Mutating a minibinder against ribosomal protein uL29

The target is the bacterial large ribosomal subunit protein uL29.

Target sequence: MKASELREKTVNELDGVLVDLKSELFNLRFQLATGQLENTSRIKTVKKDIARVKTVLRERELNIEVK

Starting minibinder sequence: SEKEIVKALVKVIKKVTKQLVSEEGEPDEKTIEKLTESIVDLFMKNPAVKKYIEDKLPDEYRKAFRKVVKEQVEDEIAEELEEEQ

Predicted starting complex, target first:
């Protein structure tokens, strides 16, 4: 997920994306706990995407506009 | 639906964890375990949530669910502590 795409979204849309990503992480953790997870690298990718969304949200909370 | 159940779980974990960190600061391991167990107990009282977890994990479902909840709680704690620096 690209930061430029995230910066086009509203705060409400970003909150929704964050919930969706954390929900995916929750499900991946279930799959890992049961030995059903085939692609463990997806957990790392989802964590990176979460961090990116949080960075964009924090920039907006501090009234920092990045083009 | 299963998607909406998981979204609700994630939102509850964040809300409860944020409130704890806001009121008490960085929790120790005993507090993390107690919070995790309280969240698990709350979720298992909801029949739809219980069924969803039992269908995914027919054996040892509560232990595996508790582990996943704890991992999500730990992430939320880290986020709250970072935001307060």
């Amino acid at each position: 997920m690209k930061a430029s795409e995230l910066r086009e979204k509203t705060v409400n849309e970003l909150d929704g994306v964050l919930v969706d990503l954390k929900s995916e992480l929750f499900n991946l953790r279930f799959q890992l706990a049961t030995g059903q997870l085939e692609n463990t690298s997806r957990i790392k990718t989802v964590k990176k995407d979460i961090a990116r969304v949080k960075t964009v949200l924090r920039e907006r909370e501090l009234n920092i506009e990045v083009k | 639906s299963e998607k909406e159940i998981v979204k609700a779980l994630v939102k509850v974990i964040k809300k409860v964890t944020k409130q704890l960190v806001s009121e008490e600061g960085e929790p120790d391991e005993k507090t993390i375990e107690k919070l995790t167990e309280s969240i698990v107990d709350l979720f298992m009282k909801n029949p739809a949530v219980k069924k969803y977890i039992e269908d995914k994990l027919p054996d040892e479902y509560r232990k595996a669910f508790r582990k996943v909840v704890k991992e999500q709680v730990e992430d939320e704690i880290a986020e709250e502590l970072e935001e307060e620096q």

All structures and outcomes here are computed predictions, and none has been tested experimentally.

The first variant is V6N+V10H+Q72L, and the modelled interface deteriorates sharply. In the starting binder, V6 and V10 on helix 1 together cover target K22, S23, F26 and N27, while Q72 on helix 4 hydrogen bonds to target R29 and the K22 backbone. The variant cannot be placed reliably. Making the valines polar while removing the glutamine's hydrogen bonding group may unsettle both helices. The starting design remains the current lead.

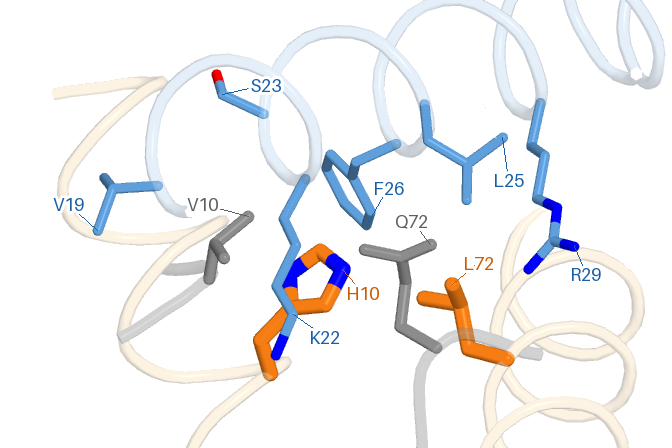
Binder Q72L and V10H, with old side chains in gray, new ones in orange, and target residues including K22, S23, F26 and R29 in blue. Throughout, dashed lines are the polar contacts of just the one model drawn; the text goes by what most predictions agree on, which may be fewer bonds.

With L9F+I32K+I53A, the modelled interface improves. On helix 1, F9 meets target F26 as leucine did, and an aromatic partner may suit that ring better. Position 32 on helix 2 stays off the target. Shortening I53 on helix 3 removes its contact with target F30, while binder A64 gains one and binder Y61 reaches target T34. No single mutation can be credited, and all three enter the current lead.

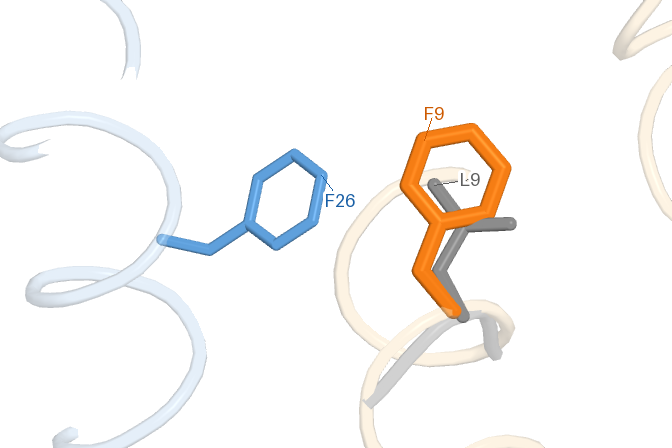
Binder L9F beside target F26.

K11L+K34E+K56N+Y61D makes the modelled interface deteriorate greatly. Y61 on helix 4 lies against target F30 and T34 and hydrogen bonds to Q36, whereas aspartate keeps only T34. Position 11 on helix 1 loses target V19, and binder positions 34 and 56 have little or no contact to lose. Trading a ring for a charge beside target F30 is a plausible cost.

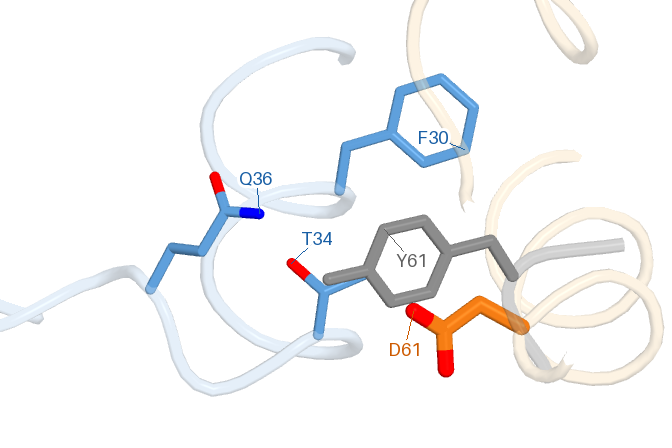
Binder Y61D near target F30, T34 and Q36.

Next comes Y61D+V68T+Q72T, all on helix 4, and the modelled interface deteriorates markedly. D61 only grazes target F30 and T34. T72 still touches target F26 but seems too short for glutamine's hydrogen bonds to K22 and R29. T68 retains the valine's packing partners, so the contacts point more toward the other two mutations.

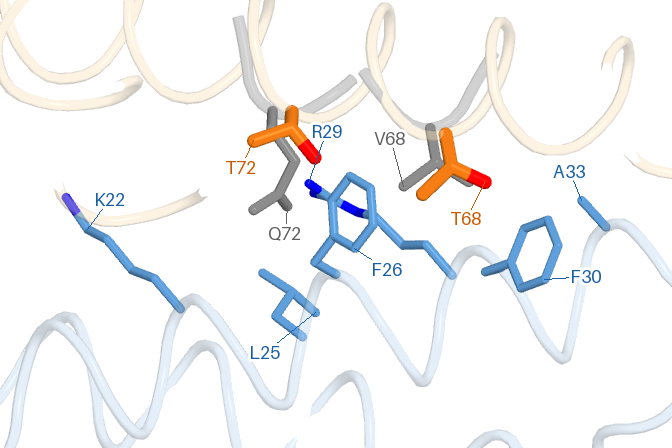
Binder V68T and Q72T with target K22, F26, R29 and F30.

For K7E+F65L+V68L+E83A, the modelled interface deteriorates severely, leaving no dependable pose. In the current lead, K7 on helix 1 forms a salt bridge with target D20, which glutamate would be expected to repel. On helix 4, F65 and V68 both rest on target F26, where leucines may fit poorly. E83 only brushes target R58.

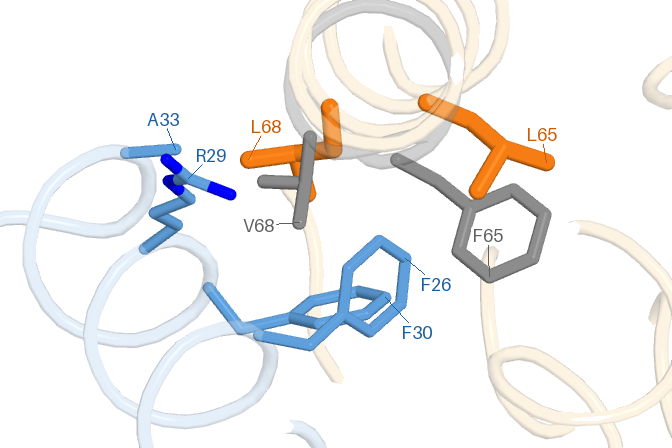
Binder V68L and F65L facing target F26, R29, F30 and A33.

The modelled interface deteriorates with V10L+F65I+E79W. L10 adds contact with target F26, but I65 shifts from that ring to F30, and binder V69 also loses it. Late in helix 4, W79 lies against target K22, I50 and K54, giving up glutamate's salt bridges to both lysines. The added hydrophobic contact apparently does not repay these losses.

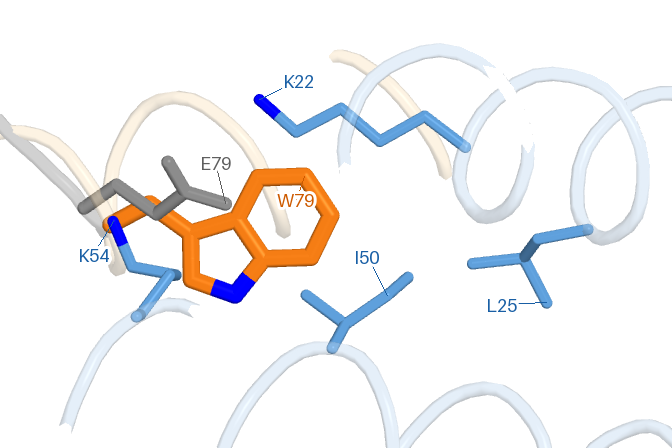
Binder E79W among target K22, L25, I50 and K54.

Under D28S+A48D+V68A, the modelled interface deteriorates. Neither loop position 28 nor helix 3 position 48 holds a steady contact with the target, before or after. A68 touches target F26, R29 and F30 as valine does. The smaller side chain may fill that space less well, although the contacts alone do not explain the decline.

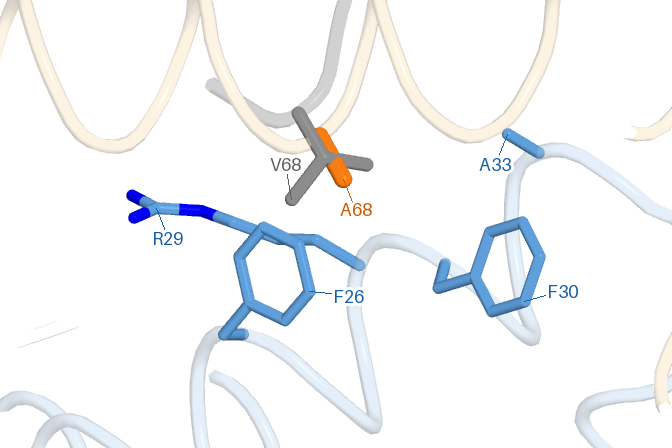
Binder V68A next to target F26, R29, F30 and A33.

K14S+Y61F+Q72R leaves the modelled interface essentially unchanged. S14 on helix 1 removes a positive charge near target K22, but R72 brings one close to target K22 and R29 and loses glutamine's hydrogen bonds. F61 keeps a ring on target F30 while giving up T34 and Q36. Gains and losses may cancel, and the mutations are not carried forward.

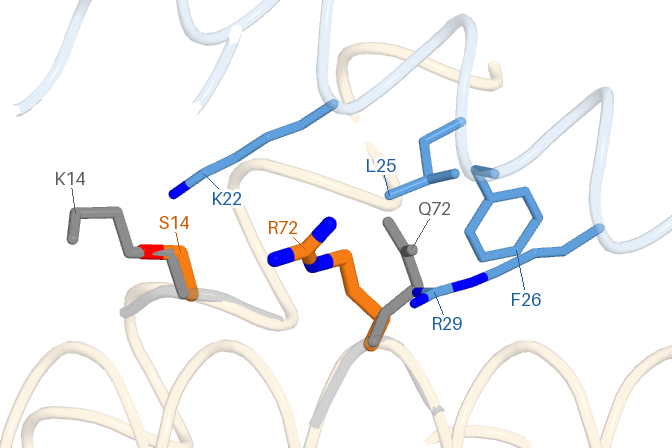
Binder Q72R and K14S with target K22, L25, F26 and R29.

The next variant, T17S+T31Q+N46D, improves the modelled interface. These positions lie on helix 1, helix 2 and a loop, and none makes steady contact with the target in either form. Elsewhere, binder K56, F65 and Q72 gain packing against target T34, F30 and R29, respectively, while binder Y61 loses T34. The effect may be indirect, through how the helices settle. This variant becomes the current lead.

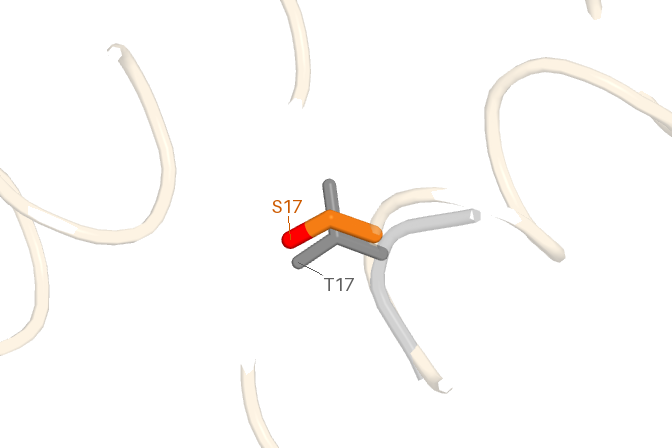
Binder T17S, with no target residue near enough to draw.

With F9V+E60T+F65L, the modelled interface deteriorates steeply. F65 sits against both target F26 and F30, but leucine scarcely reaches either. V9 still touches F26 with a smaller side chain, and position 60 on helix 4 stays off the target. Removing two binder rings from this aromatic patch is the likeliest explanation.

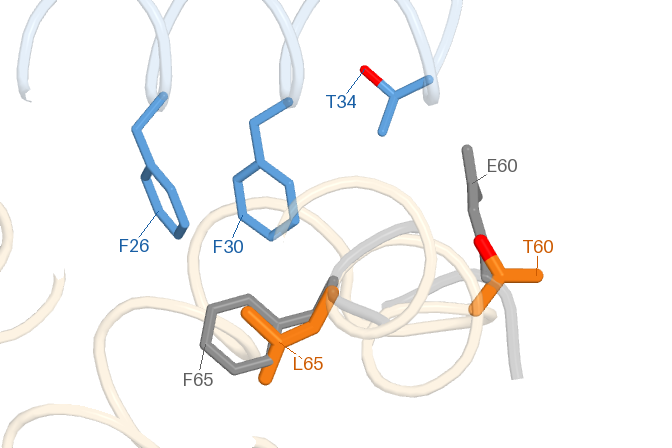
Binder F65L and E60T with target F26, F30 and T34.

F9R+Y52F+V68K+E71Y causes the modelled interface to deteriorate heavily, and no reliable placement emerges. Positive charges replace two hydrophobic side chains that cover target F26, with position 68 also adjoining target R29. Binder E71 on helix 4 loses the charge that pairs with R29, and Y52 on helix 3 loses its hydroxyl, a likely partner for target N27. Burial of charge and repulsion could both contribute.

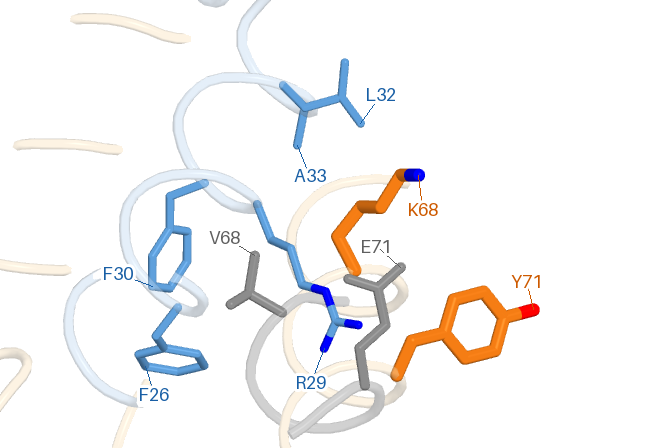
Binder V68K and E71Y near target F26, R29, F30 and A33.

The modelled interface deteriorates sharply with F9Y+K11E+E76D+E79D. Y9 no longer holds target F26, perhaps because its hydroxyl is hard to accommodate, and binder I13 loses that ring too. E11 still touches target V19. On helix 4, both aspartates keep salt bridges to target K22, but D79 loses the one to K54, suggesting that reach matters as well as charge.

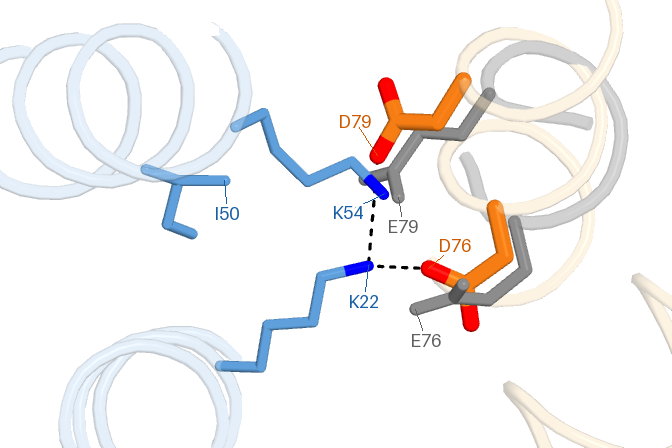
Binder E79D and E76D beside target K22, I50 and K54.

For V16L+E23A+D41E+V68T, the modelled interface improves. T68, similar in shape to valine, preserves packing with target F26, R29 and F30 and adds a hydrogen bond to the F30 backbone. Binder positions 16 and 23 on helix 1 and 41 on helix 2 make no steady target contact. The new bond is a plausible contributor, though it is not isolated and did not appear when V68T accompanied Y61D+Q72T. All four mutations join the current lead.

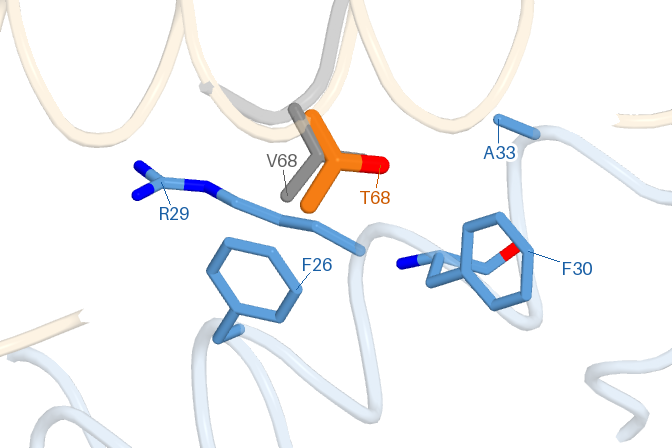
Binder V68T with target F26, R29, F30 and A33.

K11I+Q72W+D75E follows, and the modelled interface deteriorates greatly. W72 spreads across target K22, L25, F26 and R29 but lacks glutamine's hydrogen bonds. Nearby, binder T68 loses its bond to the target backbone and E71 its packing against R29, so the bulky ring may displace its neighbours. I11 retains target V19, and E75 on helix 4 retains the salt bridge to target R29.

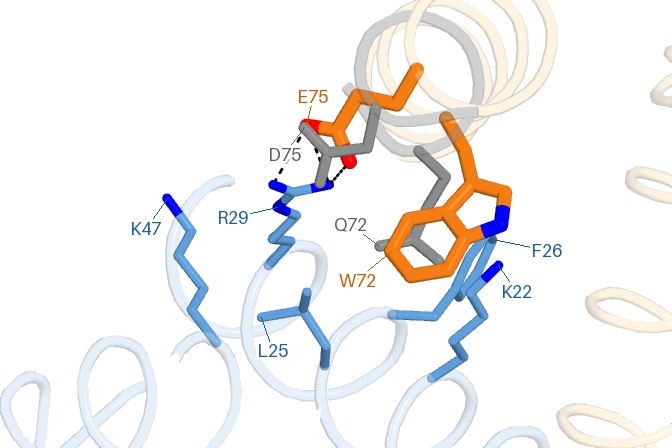
Binder Q72W and D75E facing target K22, L25, F26 and R29.

With F65Q+E76D+E79Q, the modelled interface deteriorates drastically, and the binder's position becomes uncertain. Q65 puts a polar amide where a ring meets target F26 and F30. Q79 removes the charge that pairs with target K22 and K54, and D76 shortens another partner of K22. Both packing and charge pairing probably suffer.

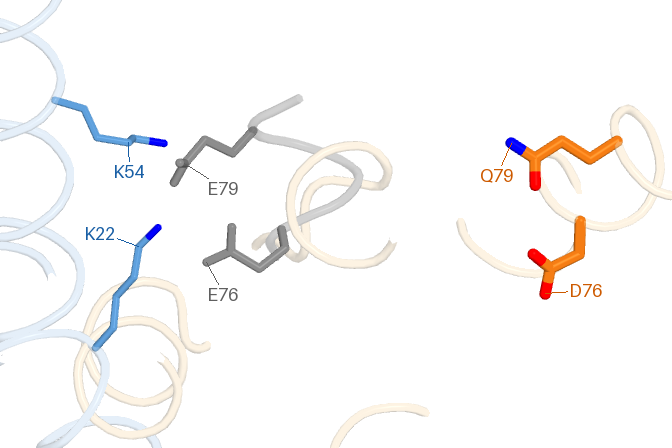
Binder E79Q and E76D near target K22 and K54, with the variant overlaid on the earlier design's pose.

L57K+A64G+E83D makes the modelled interface deteriorate. Loop residue L57 rests on target F30, a contact that lysine does not keep. On helix 4, A64 meets target F30 and A33, whereas glycine only skims them and may also loosen the helix. D83 gains a salt bridge to target R58, seemingly too little to offset the thinner cover around F30.

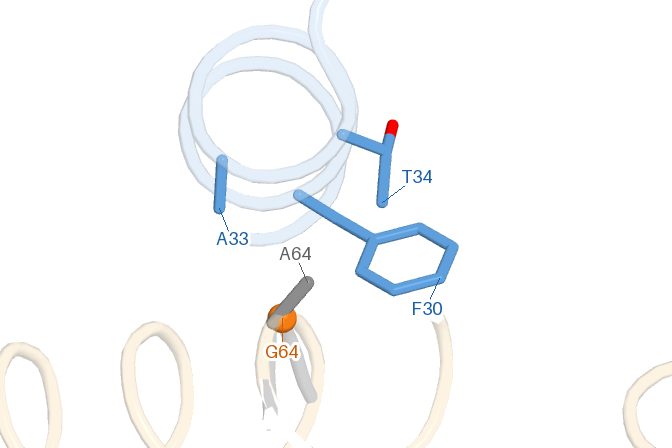
Binder A64G beside target F30, A33 and T34.

The modelled interface deteriorates markedly under V6D+F65L+Q72E. D6 hardly reaches target S23, F26 and N27, all of which valine covers, and L65 again falls short of F26 and F30. E72 trades glutamine's hydrogen bonds for a salt bridge with target R29. The loss of hydrophobic packing appears to outweigh that new pair.

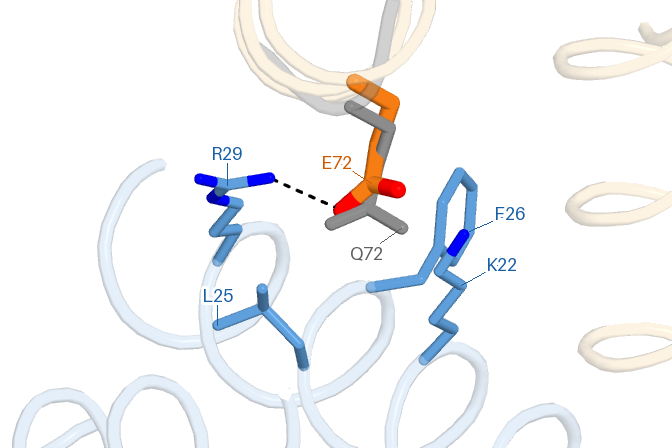
Binder Q72E with target K22, L25, F26 and R29.

For L57F+D75W+E76L, the modelled interface deteriorates severely, with no trustworthy pose. In the current lead, D75 and E76 form salt bridges with target R29 and K22, which hydrophobic replacements cannot supply. F57 also adds bulk where leucine meets target F30, though the separate effects cannot be resolved.

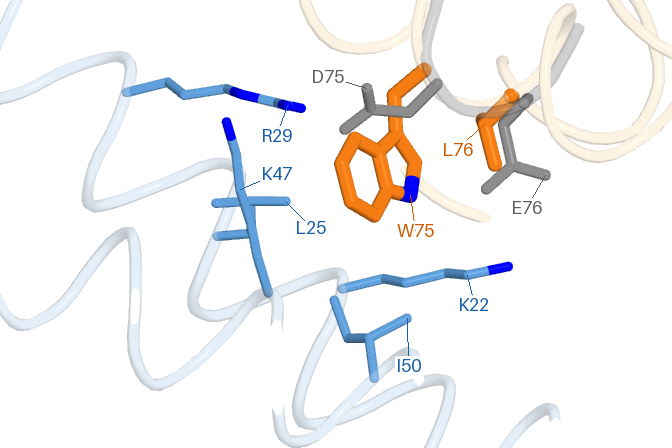
Binder D75W and E76L near target K22, L25, R29, K47 and I50.

The best design overall carries L9F+I32K+I53A, T17S+T31Q+N46D and V16L+E23A+D41E+V68T. Its modelled interface is greatly improved over the start and is predicted with confidence.

Final sequence: SEKEIVKAFVKVIKKLSKQLVSAEGEPDEKQKEKLTESIVELFMKDPAVKKYAEDKLPDEYRKAFRKTVKEQVEDEIAEELEEEQ

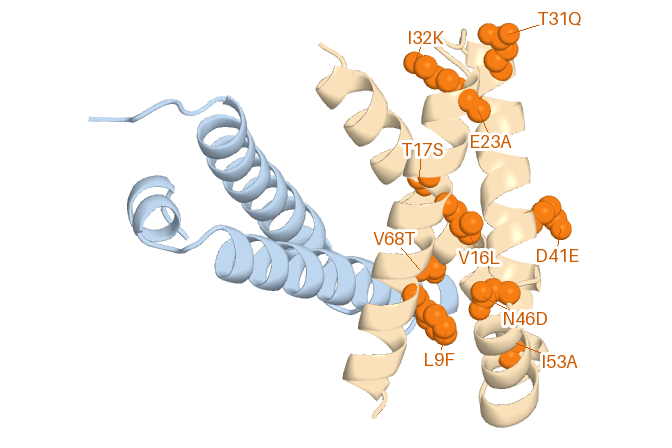
The whole final complex, with the target in pale blue, the binder in pale orange and side chains that differ from the start as orange spheres.

The predictions favor a binder that encloses target F26 and F30 in closely fitting, mostly hydrophobic side chains. Binder V6, F9 and V69 meet F26; L57, Y61 and A64 meet F30; and F65 and T68 span both. Phenylalanine is favored at 9 and 65, a ring at 61, and valine at 6 and 10. Position 68 suits a compact branched residue, with threonine able to add a hydrogen bond to the target backbone.

Beside this patch, the predictions favor acidic binder residues facing the target's positive charges: E71 and D75 for R29, E76 for K22, and E79 for both K22 and K54. Binder K7 pairs with target D20. Binder Q72 hydrogen bonds to target R29 and the K22 backbone, although arginine is tolerated there in one combination.

The modelled results argue against putting charges on the aromatic patch, replacing F65, crowding position 72 with tryptophan, or exchanging the acids for hydrophobic residues. Positions away from the interface also appear able to help. Because every variant combines mutations, each preference for a single position remains an inference.